How does an antibody get a grip on a surface where greasy side chains, charged groups and bare backbone lie side by side? That was the problem posed by this site on an ANTAR domain-containing protein from Actinokineospora. Its helices presented valine, alanine and methionine alongside glutamine, glutamate and arginine, and an adjoining loop added leucine, proline and isoleucine. Burying nonpolar groups is generally favorable, whereas polar groups need some compensation for the water they lose.

The target sequence: MPPAARQANTPDPRQITEDACCALVGAHTTIGADVVTAVVLQAAGELVNRARAPEEFRRLLHRRATARLAAMTGVLTPIKSG

The starting antibody Fv: VH: EVQLVQSGAEVKKPGSSVKVSCKASGGTFKIYAYSWVRQAPGQGLEWMGAIIPINGNTNYAQKFQGRVTITADESTSTAYMELSSLRSEDTAVYYCARGFIIGGSANYWGQGTLVTVSS VL: NFMLTQPHSVSESPGKTVTISCTRSSGDIEIYYVQWYQQRPGSAPTTVIFELDKWSSGVPDRFSGSIDSSSNSASLTISGLKTEDEADYYCQSNDSSINEGIFGGGTKLTVL

This is the structural model for those sequences.
Amino acid sequence: MPPAARQANTPDPRQITEDACCALVGAHTTIGADVVTAVVLQAAGELVNRARAPEEFRRLLHRRATARLAAMTGVLTPIKSG
Amino acid sequence: EVQLVQSGAEVKKPGSSVKVSCKASGGTFKIYAYSWVRQAPGQGLEWMGAIIPINGNTNYAQKFQGRVTITADESTSTAYMELSSLRSEDTAVYYCARGFIIGGSANYWGQGTLVTVSS
Amino acid sequence: NFMLTQPHSVSESPGKTVTISCTRSSGDIEIYYVQWYQQRPGSAPTTVIFELDKWSSGVPDRFSGSIDSSSNSASLTISGLKTEDEADYYCQSNDSSINEGIFGGGTKLTVL
């Protein structure tokens, strides 16, 4: 199937989501991998049809998931810094 | 699809307690914050407190500290709010709401539970 | 603690644009997200703006939220106003120092 060569040059939302899970699991070792994964998957579902480009999806996913993981401990993420 | 279904209306006497339930469906119950918000007749929304079931963390509005207890049961995906020492001023519709922060944001709301406190 | 002040009522004609303000009394409103909720008579609230963004596919694009740091306020803007938008609207903000979700007093929107 030839579409694989074309897909290899453009990250898809599934790959971006998997990469975010790996990164955030590693960054939030006290929360547990299952919880981090659930938070990332929820945020990805919210964004997949709203982001205009793969890089925007990646940035929004990471920011949204990170803010929610921090909020579990009462830490609020400022709008203007990230 | 996310749904928050609350227990039915209650009529209570002053000095008693009420416990309202909020059963959640859709998503992983324990990772969200479940808030309780009340609305007295003709009045605005008033935040009471919240719980995140994954770690049991709770926070209560200062006004309700000592009278409100918020709990969660992961096995039934149900959050509870119990308000004690009821007075007529506690007559209100009590809402549960789901969000991501313990300090009270909400993206989904229950249908509300009317609690009437009268002698 | 801080307060969120909203006008008691606003009104505007169908097809026009209305803006509902939400002013924070202390602490910088821009630091934390502001949510907006719609409540039609006899109904539970629904979320229309979550984290300065429209919450669900059911929320029309004509709803938008914004922050003005100079006045320490948030605004809900509804363009192309429809009679179905007639409702009470509440803002909500937080502060990590008190960790409470403070609501504004609410604004009754009338569509004339």

Every structure and binding outcome here was computed, and none was measured in an experiment. Residues are numbered sequentially along each chain, not by an antibody scheme, and binder residues are marked VH or VL. Each design was made from, and compared with, the best one so far, which I call the parent sequence.

The first design combined VH Ile54Val with VL Asn94Phe and was a better predicted binder than the start. The starting Fv could not be placed reliably on the target, so there were no earlier contacts to compare. Now VH Val54, in CDR-H2, rested against target Val35, and VL Phe94, in CDR-L3, lay against target Leu76. Both were sensible hydrophobic pairings, but their contributions could not be separated. Both mutations were carried forward.

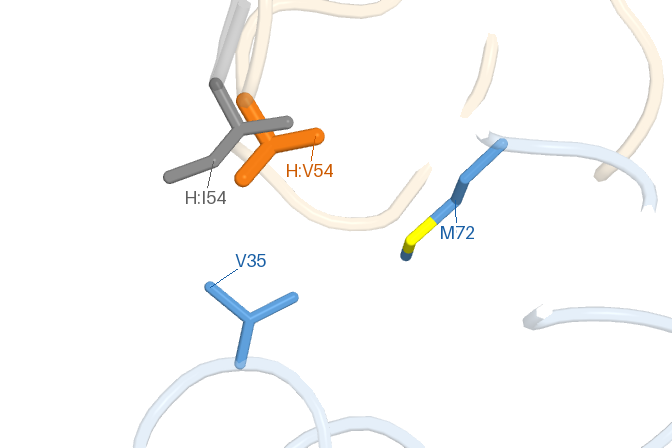
VH Ile54Val near target Val35 and Met72, with the old side chain gray, the new one orange and target residues blue. Each close-up shows one of several predicted models, with close polar atoms joined by dashes; the discussion ignores those that don't recur across predictions.

VH Ile52Phe, also in CDR-H2, made the modelled interaction much stronger. The isoleucine had touched target Met72, whereas the phenylalanine covered Ala71 as well, and VH Phe100 gained a contact with target Gln42. A broad ring probably suited the surface formed by a small alanine beside a flexible methionine. This design became the parent sequence.

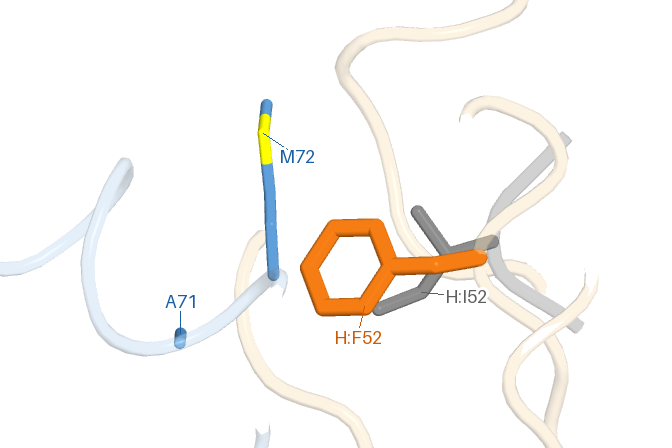
VH Ile52Phe beside target Ala71 and Met72.

Pairing VH Val54Trp with VL Glu30Leu was predicted to diminish binding sharply. VH Val54 had been touching target Val35 and Met72; the tryptophan kept Met72 but exchanged Val35 for target Ile31. Meanwhile, VH Ile31 lost its packing against target Met72, and VH Asn55 lost its hydrogen bond to that residue's backbone. VL position 30, in CDR-L1, only grazed target Ile79 with either side chain. The bulky indole may have displaced its neighbors, although the VL mutation could not be cleared of blame. Neither was kept.

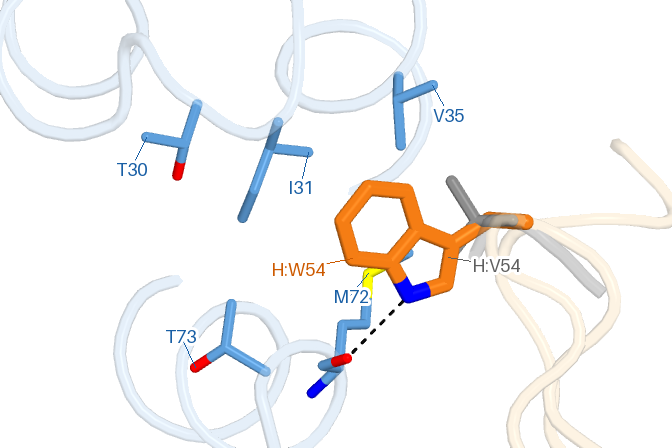
VH Val54Trp with target Ile31, Val35 and Met72 among the surrounding residues.

In CDR-H3, VH Ile101Asn gave a better predicted binder. Isoleucine had contacted target Ala71 and Leu76, and asparagine retained only Leu76, so the contacts did not explain the gain. A polar side chain may have been easier to accommodate at this point in the loop. The mutation joined the parent sequence.

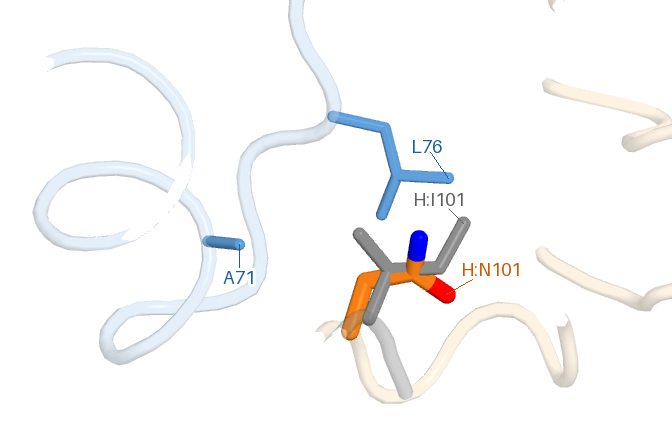
VH Ile101Asn next to target Ala71 and Leu76.

VH Asn101Asp left the modelled interaction essentially unchanged. Aspartate sat against target Leu76 as asparagine had, and a salt bridge appeared between VL Glu51 and target Arg68 without any net benefit. The position seemed to accept either small polar side chain, charged or neutral. The parent sequence kept its asparagine.

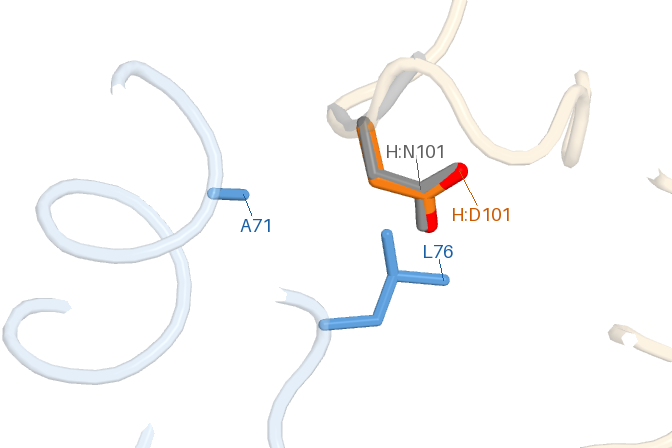
VH Asn101Asp alongside target Ala71 and Leu76.

The design carrying VH Ile31Val/Asn57Thr was a poorer predicted binder. In CDR-H1, VH Ile31 had spanned target Ala38, Val39 and Met72, while the shorter valine touched Val35 and Ala38. In CDR-H2, VH Asn57 had hydrogen-bonded to the backbone of target Met72, while threonine merely brushed Met72 and Gly74. Each mutation thus gave up an interaction with the same methionine, and either or both could have been responsible. The pair was dropped.

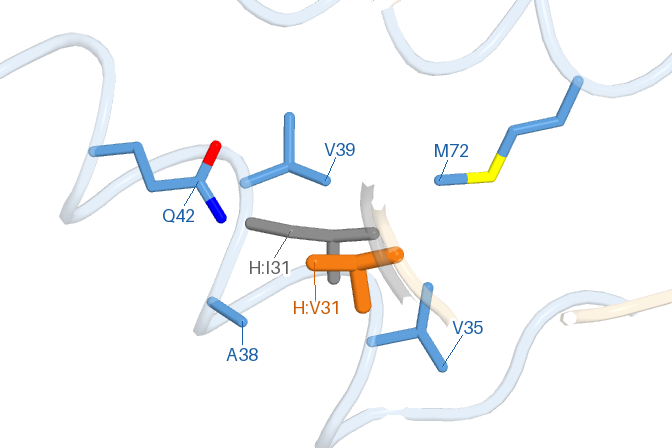
VH Ile31Val among target Val35, Ala38, Val39, Gln42 and Met72.

VH Ile102Thr, in CDR-H3, was predicted to boost binding. The isoleucine had leaned on target Gly74, which the threonine scarcely reached, so no new contact accounted for the result. Glycine offers mostly polar backbone, and a smaller, hydroxyl-bearing neighbor may have suited it better than a large hydrocarbon. Threonine was carried forward.

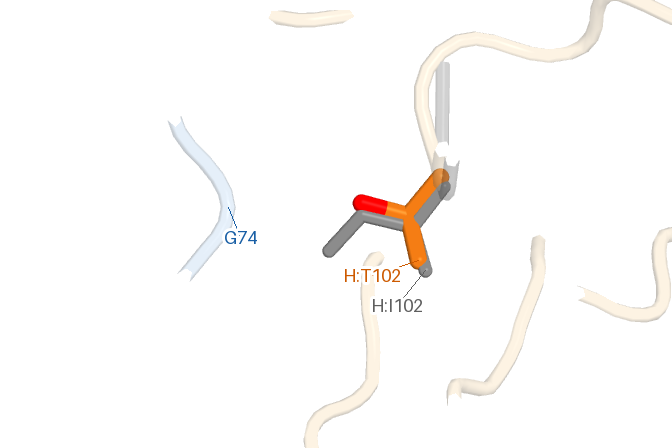
VH Ile102Thr near target Gly74.

With VH Phe100Glu, the modelled interaction got far weaker. This CDR-H3 phenylalanine had lain against target Gln42 and Arg68, and without it the Fv had no dependable placement. Glutamate might look like a natural partner for arginine, but aromatic rings also pack well against flat amide and guanidinium groups. Losing that packing, perhaps while bringing negative charge near target Glu46, was a plausible cause. Phenylalanine stayed.

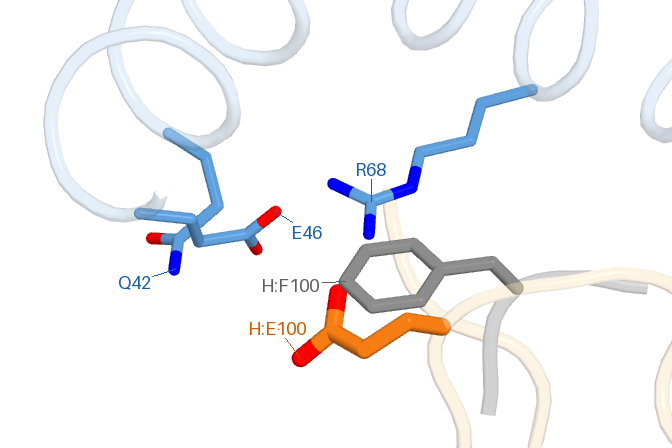
VH Phe100Glu with target Gln42, Glu46 and Arg68.

VH Phe100Leu together with VL Asp53Gly produced a poorer predicted binder. Leucine held on to target Arg68 but not Gln42. In CDR-L2, VL Asp53 had grazed target Arg50, and glycine made no consistent contact. Elsewhere, VH Ile31 picked up target Gln42 and VL Glu51 formed a salt bridge with target Arg64, but VH Thr28 and VH Lys30 came away from target Ala38 and Val35, respectively. Leucine may have been an incomplete substitute for the ring, though the glycine could also have mattered. Both were discarded.

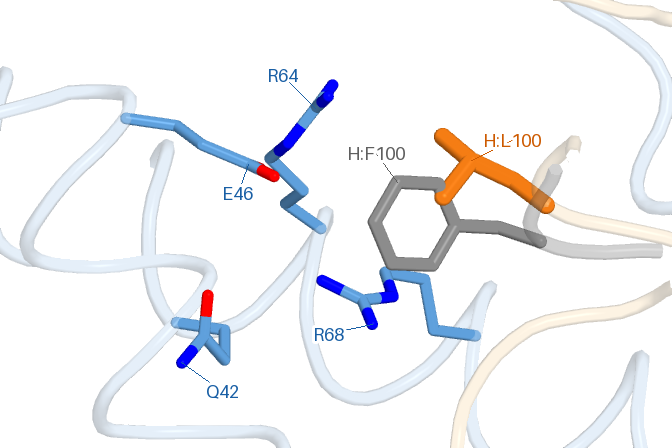
VH Phe100Leu with target Gln42, Glu46, Arg64 and Arg68.

Predicted binding held about level with VL Lys54Phe in CDR-L2. The lysine residue had made a backbone hydrogen bond to target Arg50, whereas phenylalanine lay against target Glu46 and Arg64. One kind of interaction apparently replaced another of similar value, and the parent sequence retained lysine.

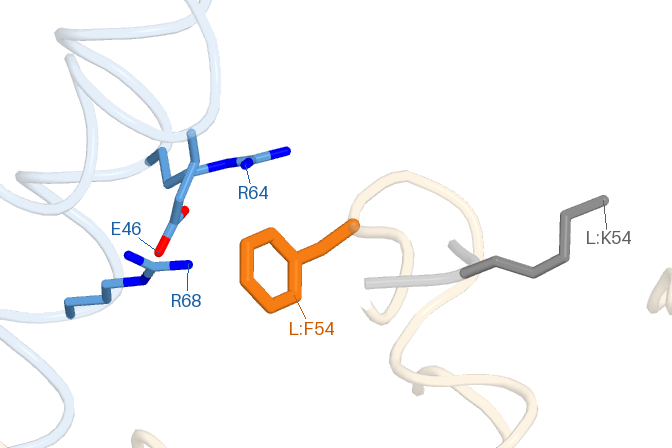
VL Lys54Phe near target Glu46, Arg64 and Arg68, with the old binder superimposed on the new pose.

Combining VH Phe100Asp with VL Tyr33Phe made a much poorer predicted binder. In the parent sequence, VH Phe100 contacted target Gln42 and Arg68, and VL Tyr33, in CDR-L1, contacted target Ile79. The mutant's pose was too uncertain to assign contacts. Its resemblance to the glutamate design pointed toward the aspartate, but the effect of removing the tyrosine hydroxyl was not isolated. Neither mutation was adopted.

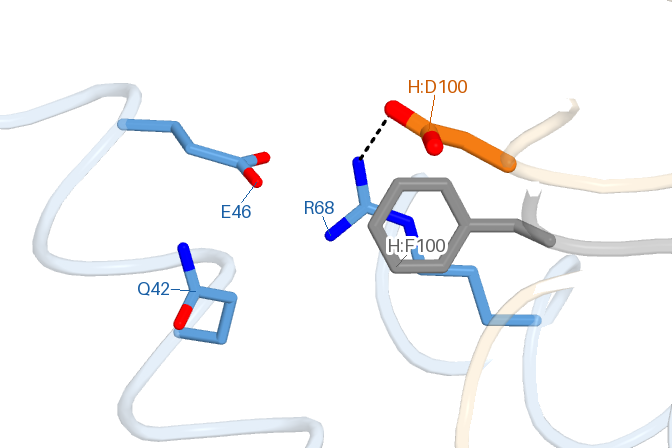
VH Phe100Asp beside target Gln42, Glu46 and Arg68.

The reversion VH Phe52Ile was predicted to diminish binding. Isoleucine still reached target Met72 but gave up the ring's contact with Ala71. This supported the idea that covering both residues was useful, even after the changes in CDR-H3, and phenylalanine remained in place.

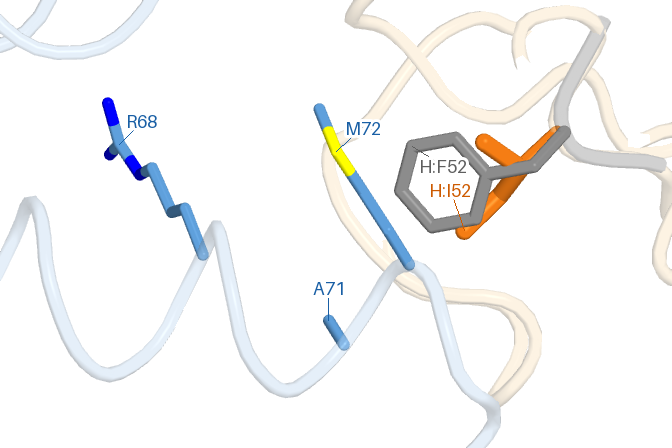
VH Phe52Ile near target Arg68, Ala71 and Met72.

VL Trp55Gln, in CDR-L2, yielded a comparable predicted binder. Tryptophan had made only glancing contact with target Glu46 and Arg50, while glutamine rested against Arg50. The large ring appeared to contribute little beside these charged residues, but replacing it brought no clear advantage, so the mutation was not kept.

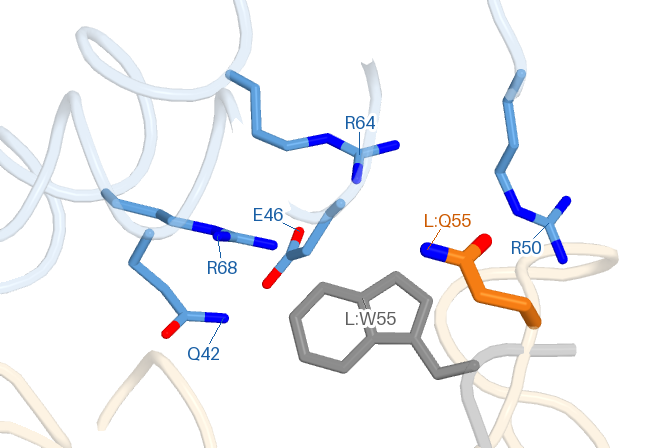
VL Trp55Gln with target Gln42, Glu46, Arg50, Arg64 and Arg68.

In the VH Ile31Tyr/Phe52Ile design, the modelled interaction became much weaker. VH Tyr31 touched target Val35 and Ala38 instead of spanning Ala38, Val39 and Met72, and VH Ile52 only skimmed target Ala71 and Met72. VH Thr28 lost target Ala38, and VH Lys30 and VH Val54 both lost target Val35, although VL Trp55 settled against target Arg50. Because the drop exceeded that for VH Phe52Ile alone, the tyrosine probably added a penalty, perhaps by holding nearby residues off the helix. The parent sequence was unchanged.

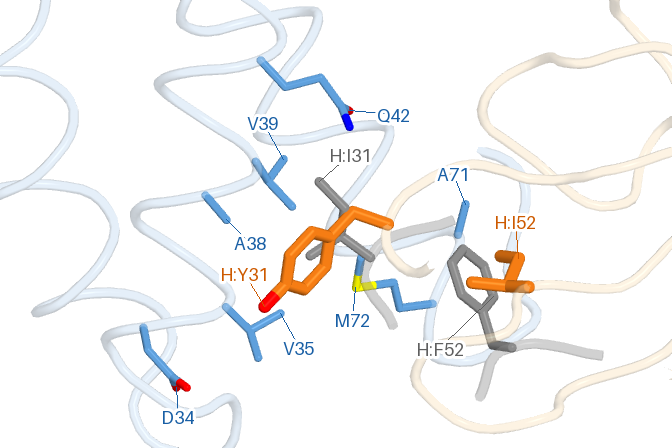
VH Ile31Tyr/Phe52Ile among target residues including Val35, Ala38, Val39, Ala71 and Met72.

VH Val54Tyr was a poorer predicted binder. Tyrosine preserved the valine's contacts with target Val35 and Met72 and added target Ile31, so the contacts alone did not account for the decline. Taken with the tryptophan design, it suggested limited room for a large ring here. Valine was retained.

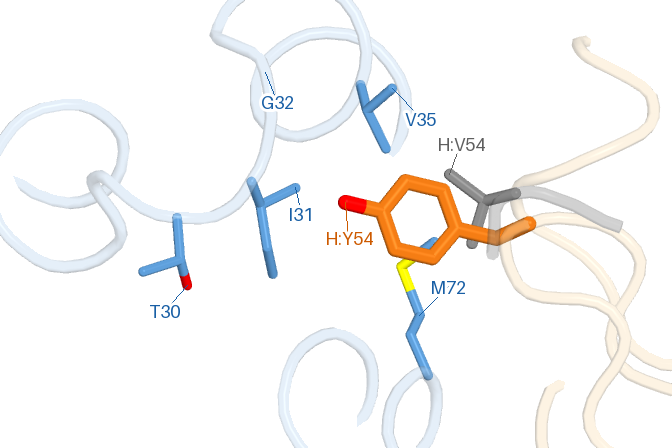
VH Val54Tyr near target Ile31, Val35 and Met72.

With VL Phe94Met, the modelled interaction stayed much the same. Phenylalanine had sat firmly against target Leu76, which methionine touched only lightly. Close aromatic packing therefore seemed dispensable here, at least with another hydrophobic residue in its place. The parent sequence kept phenylalanine.

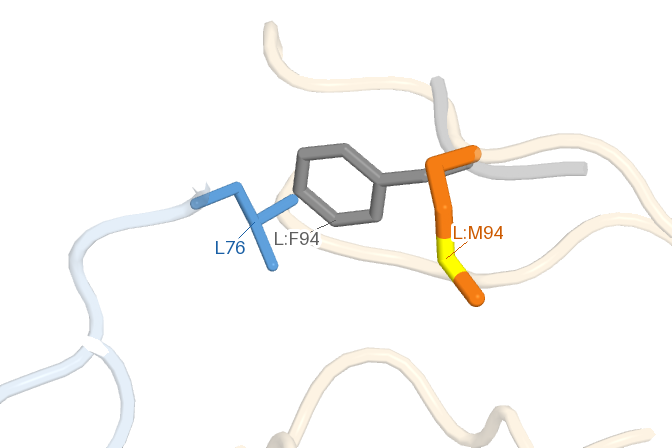
VL Phe94Met beside target Leu76.

The best design overall carried VH Ile52Phe/Ile54Val/Ile101Asn/Ile102Thr and VL Asn94Phe. It was a far better predicted binder than the start, with a confidently modelled interface.

Its sequence: VH: EVQLVQSGAEVKKPGSSVKVSCKASGGTFKIYAYSWVRQAPGQGLEWMGAIFPVNGNTNYAQKFQGRVTITADESTSTAYMELSSLRSEDTAVYYCARGFNTGGSANYWGQGTLVTVSS VL: NFMLTQPHSVSESPGKTVTISCTRSSGDIEIYYVQWYQQRPGSAPTTVIFELDKWSSGVPDRFSGSIDSSSNSASLTISGLKTEDEADYYCQSFDSSINEGIFGGGTKLTVL

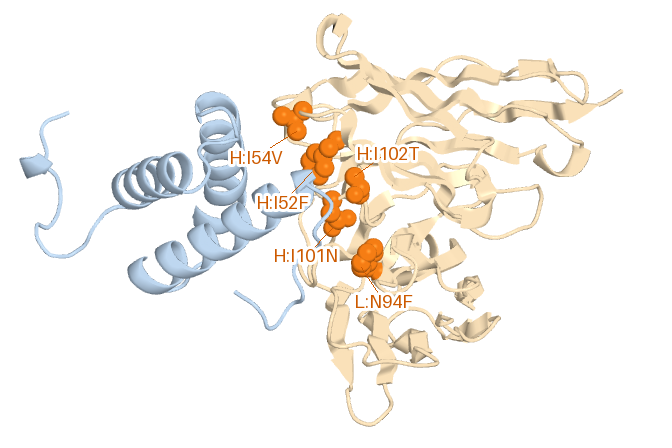
The whole final complex, with the target pale blue, the binder pale orange and the side chains that differ from the start as orange spheres.

The predictions favored a closely fitted hydrophobic surface around target Val35, Ala38, Val39, Ala71 and Met72. That meant phenylalanine at VH 52, isoleucine at VH 31 and a compact valine at VH 54, with VH Asn55 and VH Asn57 hydrogen-bonding to the methionine's backbone. In CDR-H3, they favored phenylalanine at VH 100 against target Gln42 and Arg68, followed by small polar residues at VH 101 and 102. VH Tyr32 added a hydrogen bond to target Gln42.

Along the target's loop, VL Tyr32, VL Tyr33 and VL Phe94 covered Leu76 through Ile79, VL Ile31 made a backbone hydrogen bond with Ile79, and VL Glu30 formed a salt bridge with Lys80, although most of these were never varied alone. VL 54, 55 and 94 each tolerated the one substitution tried. The predictions argued against an acidic residue at VH 100, bulky aromatics at VH 31 or 54, and isoleucine at VH 52, 101 or 102.